The starting design was a 123-residue nanobody set against a PilZ domain-containing protein from Pseudomonas. All structures and binding changes described here came from computation, and none was observed in an experiment.

The target sequence: MSQTYQGTASVLLASRHLGVEPDECLNENVTVRLSESGTPTIARLEVDQPVQWPGHANHVEVRLPDGSVVKGVIVEINRQAEHAAWLTFSLDD

The starting nanobody: EVQLVESGGGLVKPGGSLRLSCAASGRTISSKTMAWFRQAPGKEREFVSAIKRRGETYYADSVKGRFTISRDNAKNSLYLQMNSLRAEDTAVYYCAATERIPFQLIPSNYDYWGQGTLVTVSS

Folding the sequences together gives this model.
Amino acid sequence: MSQTYQGTASVLLASRHLGVEPDECLNENVTVRLSESGTPTIARLEVDQPVQWPGHANHVEVRLPDGSVVKGVIVEINRQAEHAAWLTFSLDD
Amino acid sequence: EVQLVESGGGLVKPGGSLRLSCAASGRTISSKTMAWFRQAPGKEREFVSAIKRRGETYYADSVKGRFTISRDNAKNSLYLQMNSLRAEDTAVYYCAATERIPFQLIPSNYDYWGQGTLVTVSS
């Protein structure tokens, strides 16, 4: 069955490329909606507030209040300036 | 499908140790997130510890530093080493598994469950 989480989380957005020092942006206390996007291996993260983005972001980690971490490689990003944004990512274990 | 059978529960004095085992059959556990939950009388089933497919571990705050989860893929088994046991650790302990990558560490995100093994910590 589809799973979803809505609430506060920490969101780490990163640019990780072979041979380049990672560029990471940690966003604390972000209100998010986290859901499965079509398949159980792709998740969608929605944020309703401005967050800090690294250049060429390709990785995300979402830390939930229970200490669990939901993470993976970003597949698609939709950013609208200072409005709500969403991204999809391939769930990594 | 997978079948899970817990063992290793028993009576132990405060400060003591127990090692719980969960034997899996039917399918391998190497591709699954595995967890231990516990349920004390009159309470809701609560998260104790989890181990993800790649070996990352999670612990409830109440057990951190005292309990250690581990997995032996060759024996298709999950373990919970419980040290420094306290009276509040008394519960039926359940082994659980899911083929999904759970967002939250809650019972509804797990598909397969064992029958439970009773741990009693008493003077």

Two binder loops formed the interface (numbering runs sequentially along each chain, not by an antibody scheme). CDR3 made backbone hydrogen bonds to the target's Gln3, Asp66 and Ser68 and laid its Phe103 against the target's strands. In CDR2, the binder's Arg53, Arg54 and Glu56 formed salt bridges with the target's Asp93, Asp92 and Lys71, respectively. Each mutant was built on the best design so far, called the template.

The first substitution, Gln104→His, replaced a CDR3 residue that rested on the target's Tyr5. This mutant was predicted to perform far worse than the template. It had no reliable modelled placement, so the reason is uncertain, but a rigid ring may fit poorly where a slender side chain sat.

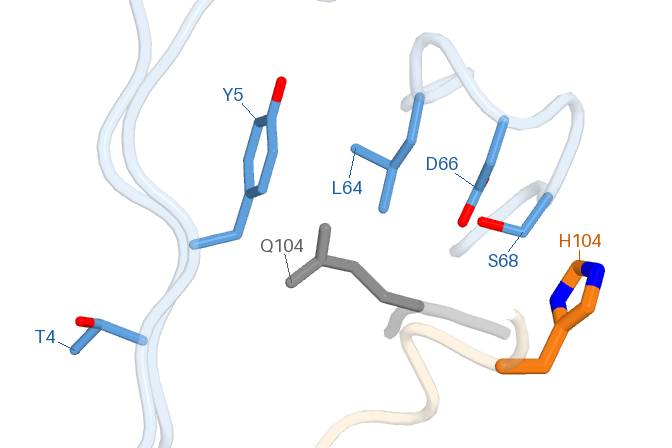
Gln104→His near target Tyr5, Leu64 and Asp66, with the old side chain gray, the new one orange and target residues blue. Dashes in these pictures mark polar contacts in a single prediction; a bond that most other predictions lack is treated as absent in the text.

Ile101→Val trimmed a residue that touched the target's Leu91 and bonded through its backbone to Gln3. The predicted outcome was a gain in binding, and this mutant became the template. Valine kept both contacts and added the target's Asp93, which the binder's Lys52 stopped touching. The smaller side chain may have settled more easily beside the target's C-terminus.

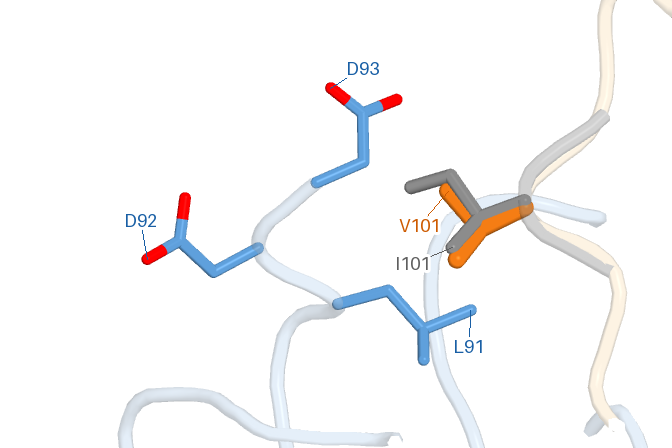
Ile101→Val beside target Leu91, Asp92 and Asp93.

Phe103→Trp enlarged the ring lying against the target's Leu34, Ala43, Val70 and Leu91. It yielded a binder expected to grip far less firmly than the template. No convincing complex emerged, suggesting that this hydrophobic patch could not accommodate the double ring.

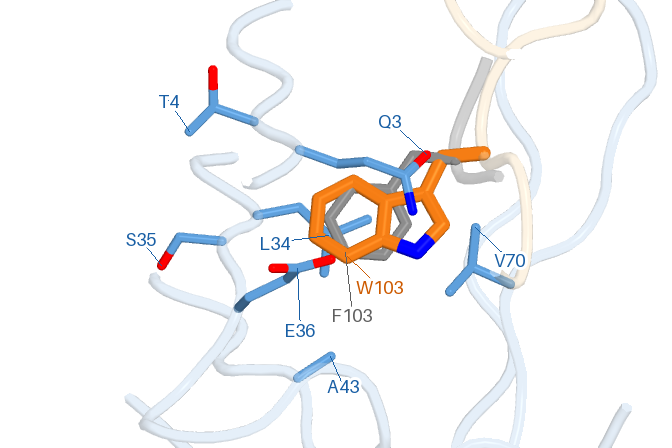
Phe103→Trp among target Leu34, Ala43 and Val70.

Pro102→Leu changed a residue that only grazed the target's Gln3 and Val70. In the predictions, this mutant performed worse than the template. Leucine reached the target's Leu34 and Leu64, but the binder shifted, and its Arg100 lost a hydrogen bond to the target's Met1. Proline may have mattered more for loop shape than for contact.

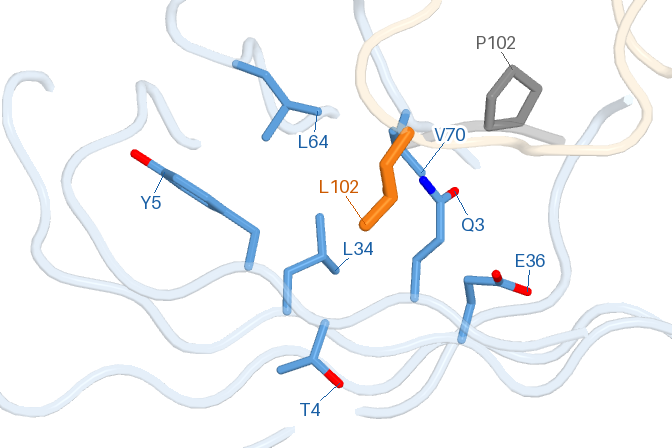
Pro102→Leu near target Gln3, Leu34, Leu64 and Val70.

Thr98→Ser removed a methyl group from a CDR3 residue with no lasting target contact. The computed result was stronger binding, and the substitution was carried forward. Serine made no steady contact either, so the interface does not explain the gain.

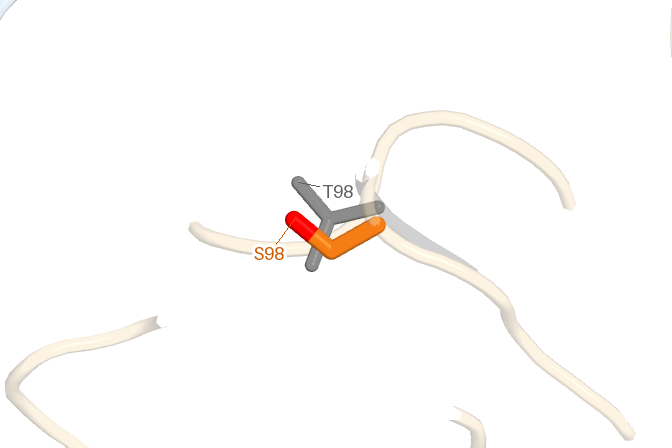
Thr98→Ser, with no target residue close enough to draw.

Leu105→Arg put a charge where leucine had leaned on the target's Asp66 and Ser68. The resulting binder was predicted to hold on far less firmly than the template, and it could not be placed with confidence. A nearby aspartate was apparently not enough to make arginine welcome.

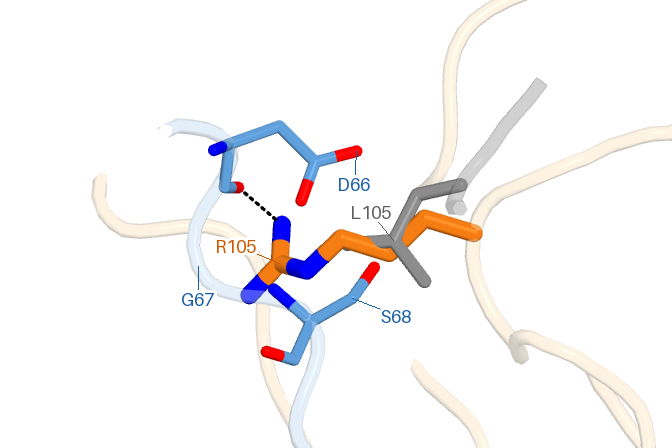
Leu105→Arg beside target Asp66, Gly67 and Ser68.

Pro102→His and Gln104→Asp came together, replacing a proline that brushed the target's Gln3 and Ser68 and the glutamine on its Tyr5. The double mutant was predicted to fare far worse than the template. It had no dependable binding position, and neither substitution can be blamed alone.

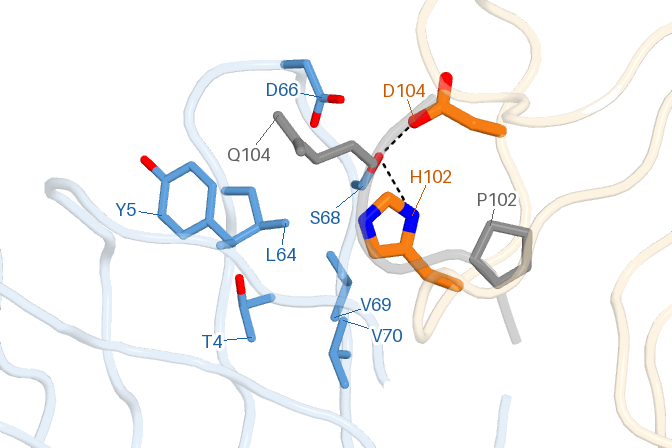
Pro102→His and Gln104→Asp near target Tyr5, Ser68 and Val70.

Arg100→Val replaced a residue that, in this template, hydrogen-bonded to the backbone of the target's Met1, touched its Pro40 and formed a salt bridge with its Glu36. The modelled outcome was a loss of binding. Only the Pro40 contact survived, probably because valine lacks arginine's reach and charge.

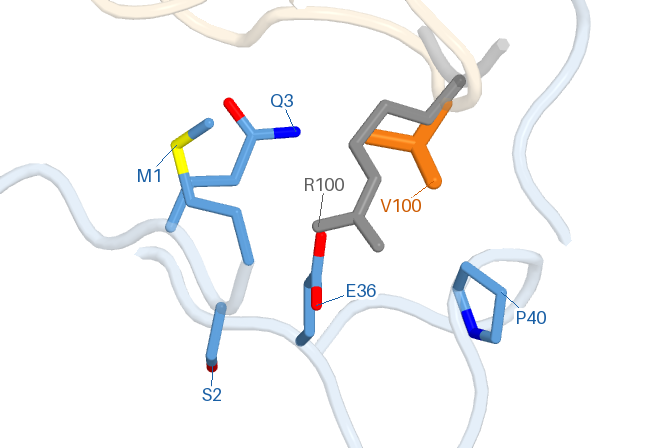
Arg100→Val near target Met1, Glu36 and Pro40.

Arg100→Ala cut the same far-reaching side chain down to a methyl group. This gave a binder whose predicted grip was far weaker than the template's, with no trustworthy placement. Alanine may have been too small to keep even the packing that valine offered.

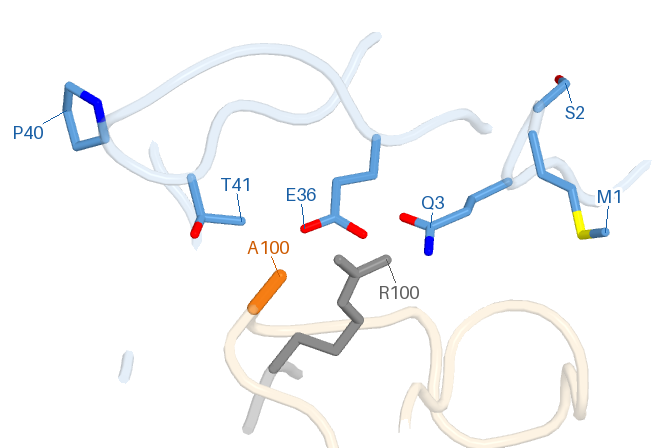
Arg100→Ala near target Met1, Glu36 and Pro40.

Arg100→Ile offered those same target neighbours a larger hydrophobic group. Against the target, this mutant was computed to perform worse than the template. Isoleucine touched the target's Gln3 and Pro40, but packing seemingly could not replace arginine's polar bonds.

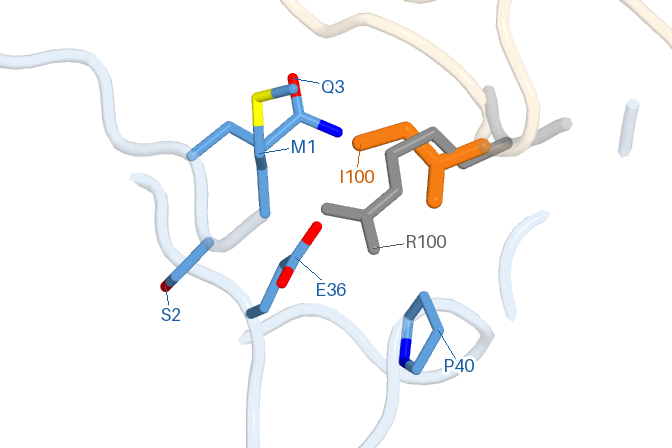
Arg100→Ile near target Gln3, Glu36 and Pro40.

In CDR2, Lys52→Arg altered a residue that hydrogen-bonded to the backbone of the target's Val69 and touched its Asp93. The prediction was no real change in binding, so the template kept lysine. Arginine preserved both contacts and added a hydrogen bond to the target's Asp92 backbone, while the binder's Lys32 paired with target Asp93. The binder's Arg100 stopped packing against target Met1, which may have offset these additions.

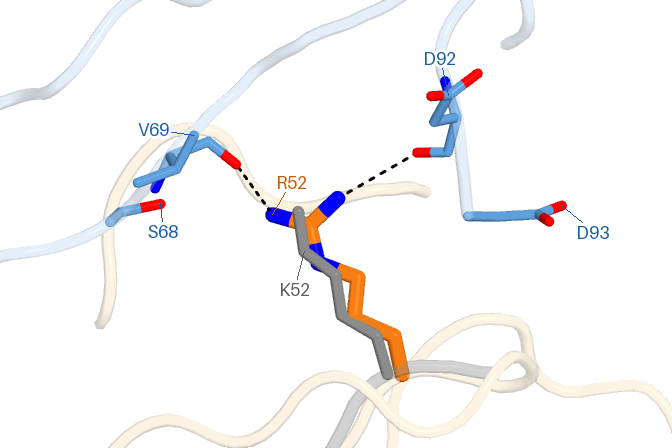
Lys52→Arg beside target Val69, Asp92 and Asp93.

Gln104→Lys made the residue on the target's Tyr5 positive. It produced a binder expected to grip less firmly than the template. Lysine kept that contact and reached the target's Leu64, but losses elsewhere included the salt bridge from binder Arg54 to target Asp92 and the contact of binder Phe103 with target Leu91. Those losses probably outweighed the local addition.

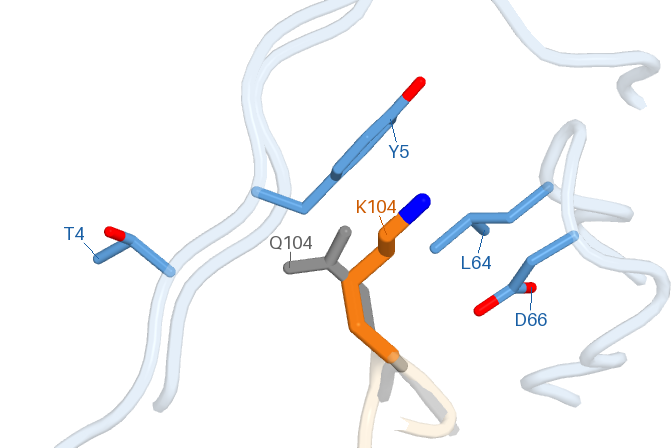
Gln104→Lys near target Tyr5, Leu64 and Asp66.

Phe103→Ser and Gln104→Leu changed both the ring on the target's hydrophobic patch and the amide on its Tyr5. This mutant's predicted performance fell far below the template's, with no credible bound arrangement. Losing the ring is a plausible cause, though neither substitution was tried alone.

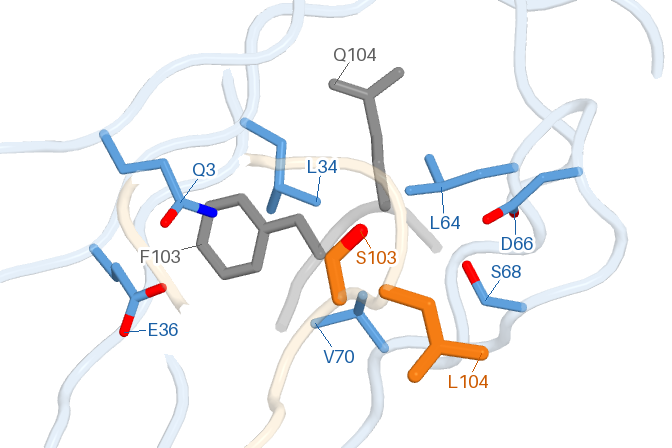
Phe103→Ser and Gln104→Leu near target Leu34, Leu64 and Val70.

Gln104→Glu and Leu105→Phe altered neighbours that touched the target at Tyr5 and at Asp66 and Ser68, respectively. The outcome was a predicted gain in binding, and both entered the template. Glutamate stayed on Tyr5, despite sitting near the like charge of Asp66. Phenylalanine kept the backbone hydrogen bond to Asp66 but packed only against Ser68. Glutamate's glutamine-like shape or the broader ring may have suited the site, but their effects cannot be separated.

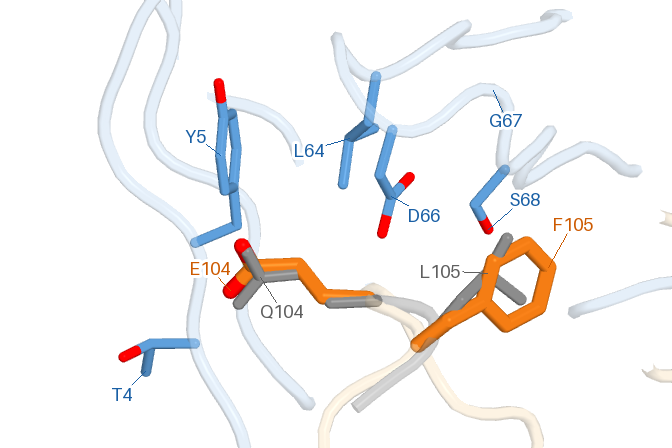
Gln104→Glu and Leu105→Phe beside target Tyr5, Asp66 and Ser68.

Phe103→Trp and Phe105→Arg replaced the rings on the target's hydrophobic patch and its Ser68. The pair yielded a binder modelled to hold far less firmly than the new template. Its placement was unresolved, as had happened with each of these incoming residues separately.

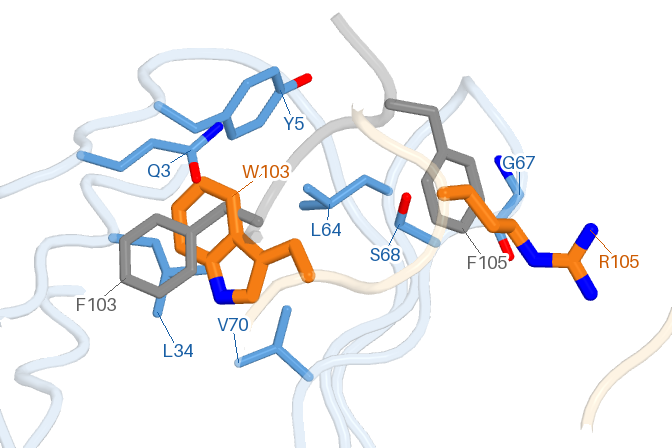
Phe103→Trp and Phe105→Arg near target Leu34, Ser68 and Val70.

Lys52→Arg and Phe103→Thr changed the CDR2 link to the target's Val69 along with the ring on the hydrophobic patch. This mutant was predicted to do far worse than the template and gave no reliable complex. Since Lys52→Arg had been neutral on an earlier template, the missing ring was the likelier cause.

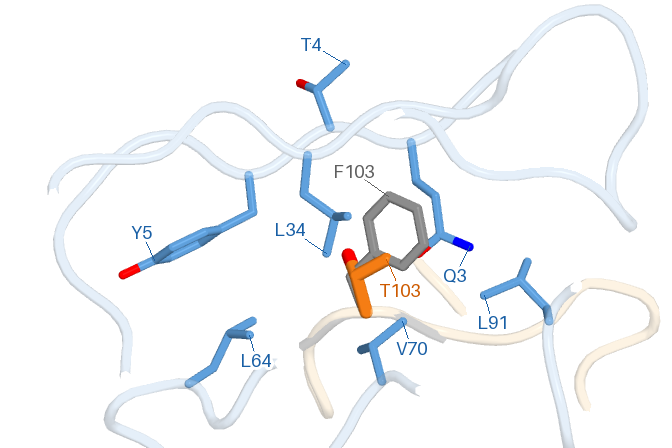
Phe103→Thr, with the mutant laid onto the earlier design's pose, near target Leu34, Val70 and Leu91.

Pro102→Tyr put an aromatic ring where proline skimmed the target's Gln3, Ser68 and Val70. The computed outcome was a large loss of binding. Tyrosine lay against Gln3, but binder Phe103 lost touch with target Leu91, and binder Arg54 lost a backbone hydrogen bond to target Asp93. As with leucine, a bulkier residue may have disturbed the loop's fit.

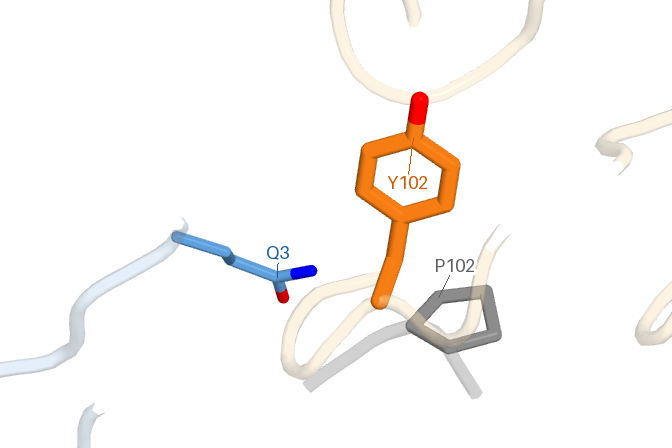
Pro102→Tyr beside target Gln3.

The best design overall carried Thr98→Ser, Ile101→Val, Gln104→Glu and Leu105→Phe. It was predicted to bind far better than the start, with a confidently modelled interface.

Its sequence: EVQLVESGGGLVKPGGSLRLSCAASGRTISSKTMAWFRQAPGKEREFVSAIKRRGETYYADSVKGRFTISRDNAKNSLYLQMNSLRAEDTAVYYCAASERVPFEFIPSNYDYWGQGTLVTVSS

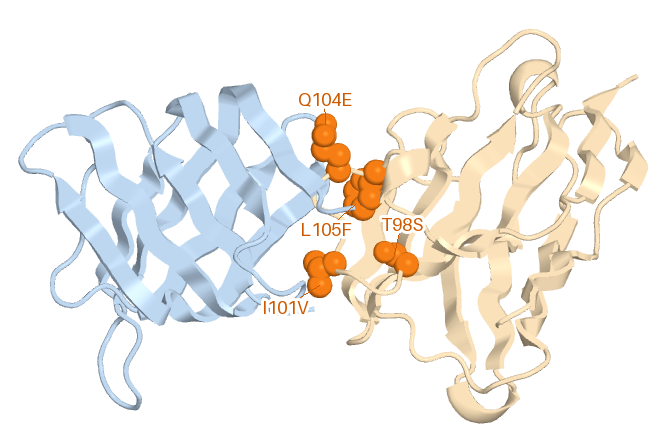
The final complex, with the target pale blue, the binder pale orange and side chains that differ from the start as orange spheres.

For this target, the predictions favor a CDR3 that hydrogen-bonds through its backbone to the target's Gln3, Asp66 and Ser68 and sets a phenylalanine at 103 on the patch around the target's Leu34, Val70 and Leu91. Around that anchor, they favor long, charged arginine at 100, compact valine at 101 and proline at 102, with serine at 98 and the pairing of glutamate at 104 with phenylalanine at 105. In CDR2, the favored design keeps basic side chains facing the target's acidic C-terminus, with lysine or arginine serving equally at 52.

The predictions argue against tryptophan or small polar residues at binder position 103, bulk at 102, hydrophobic replacements at 100, histidine or lysine at 104, and arginine at 105. They also discourage adding a contact at one position when it costs established contacts elsewhere.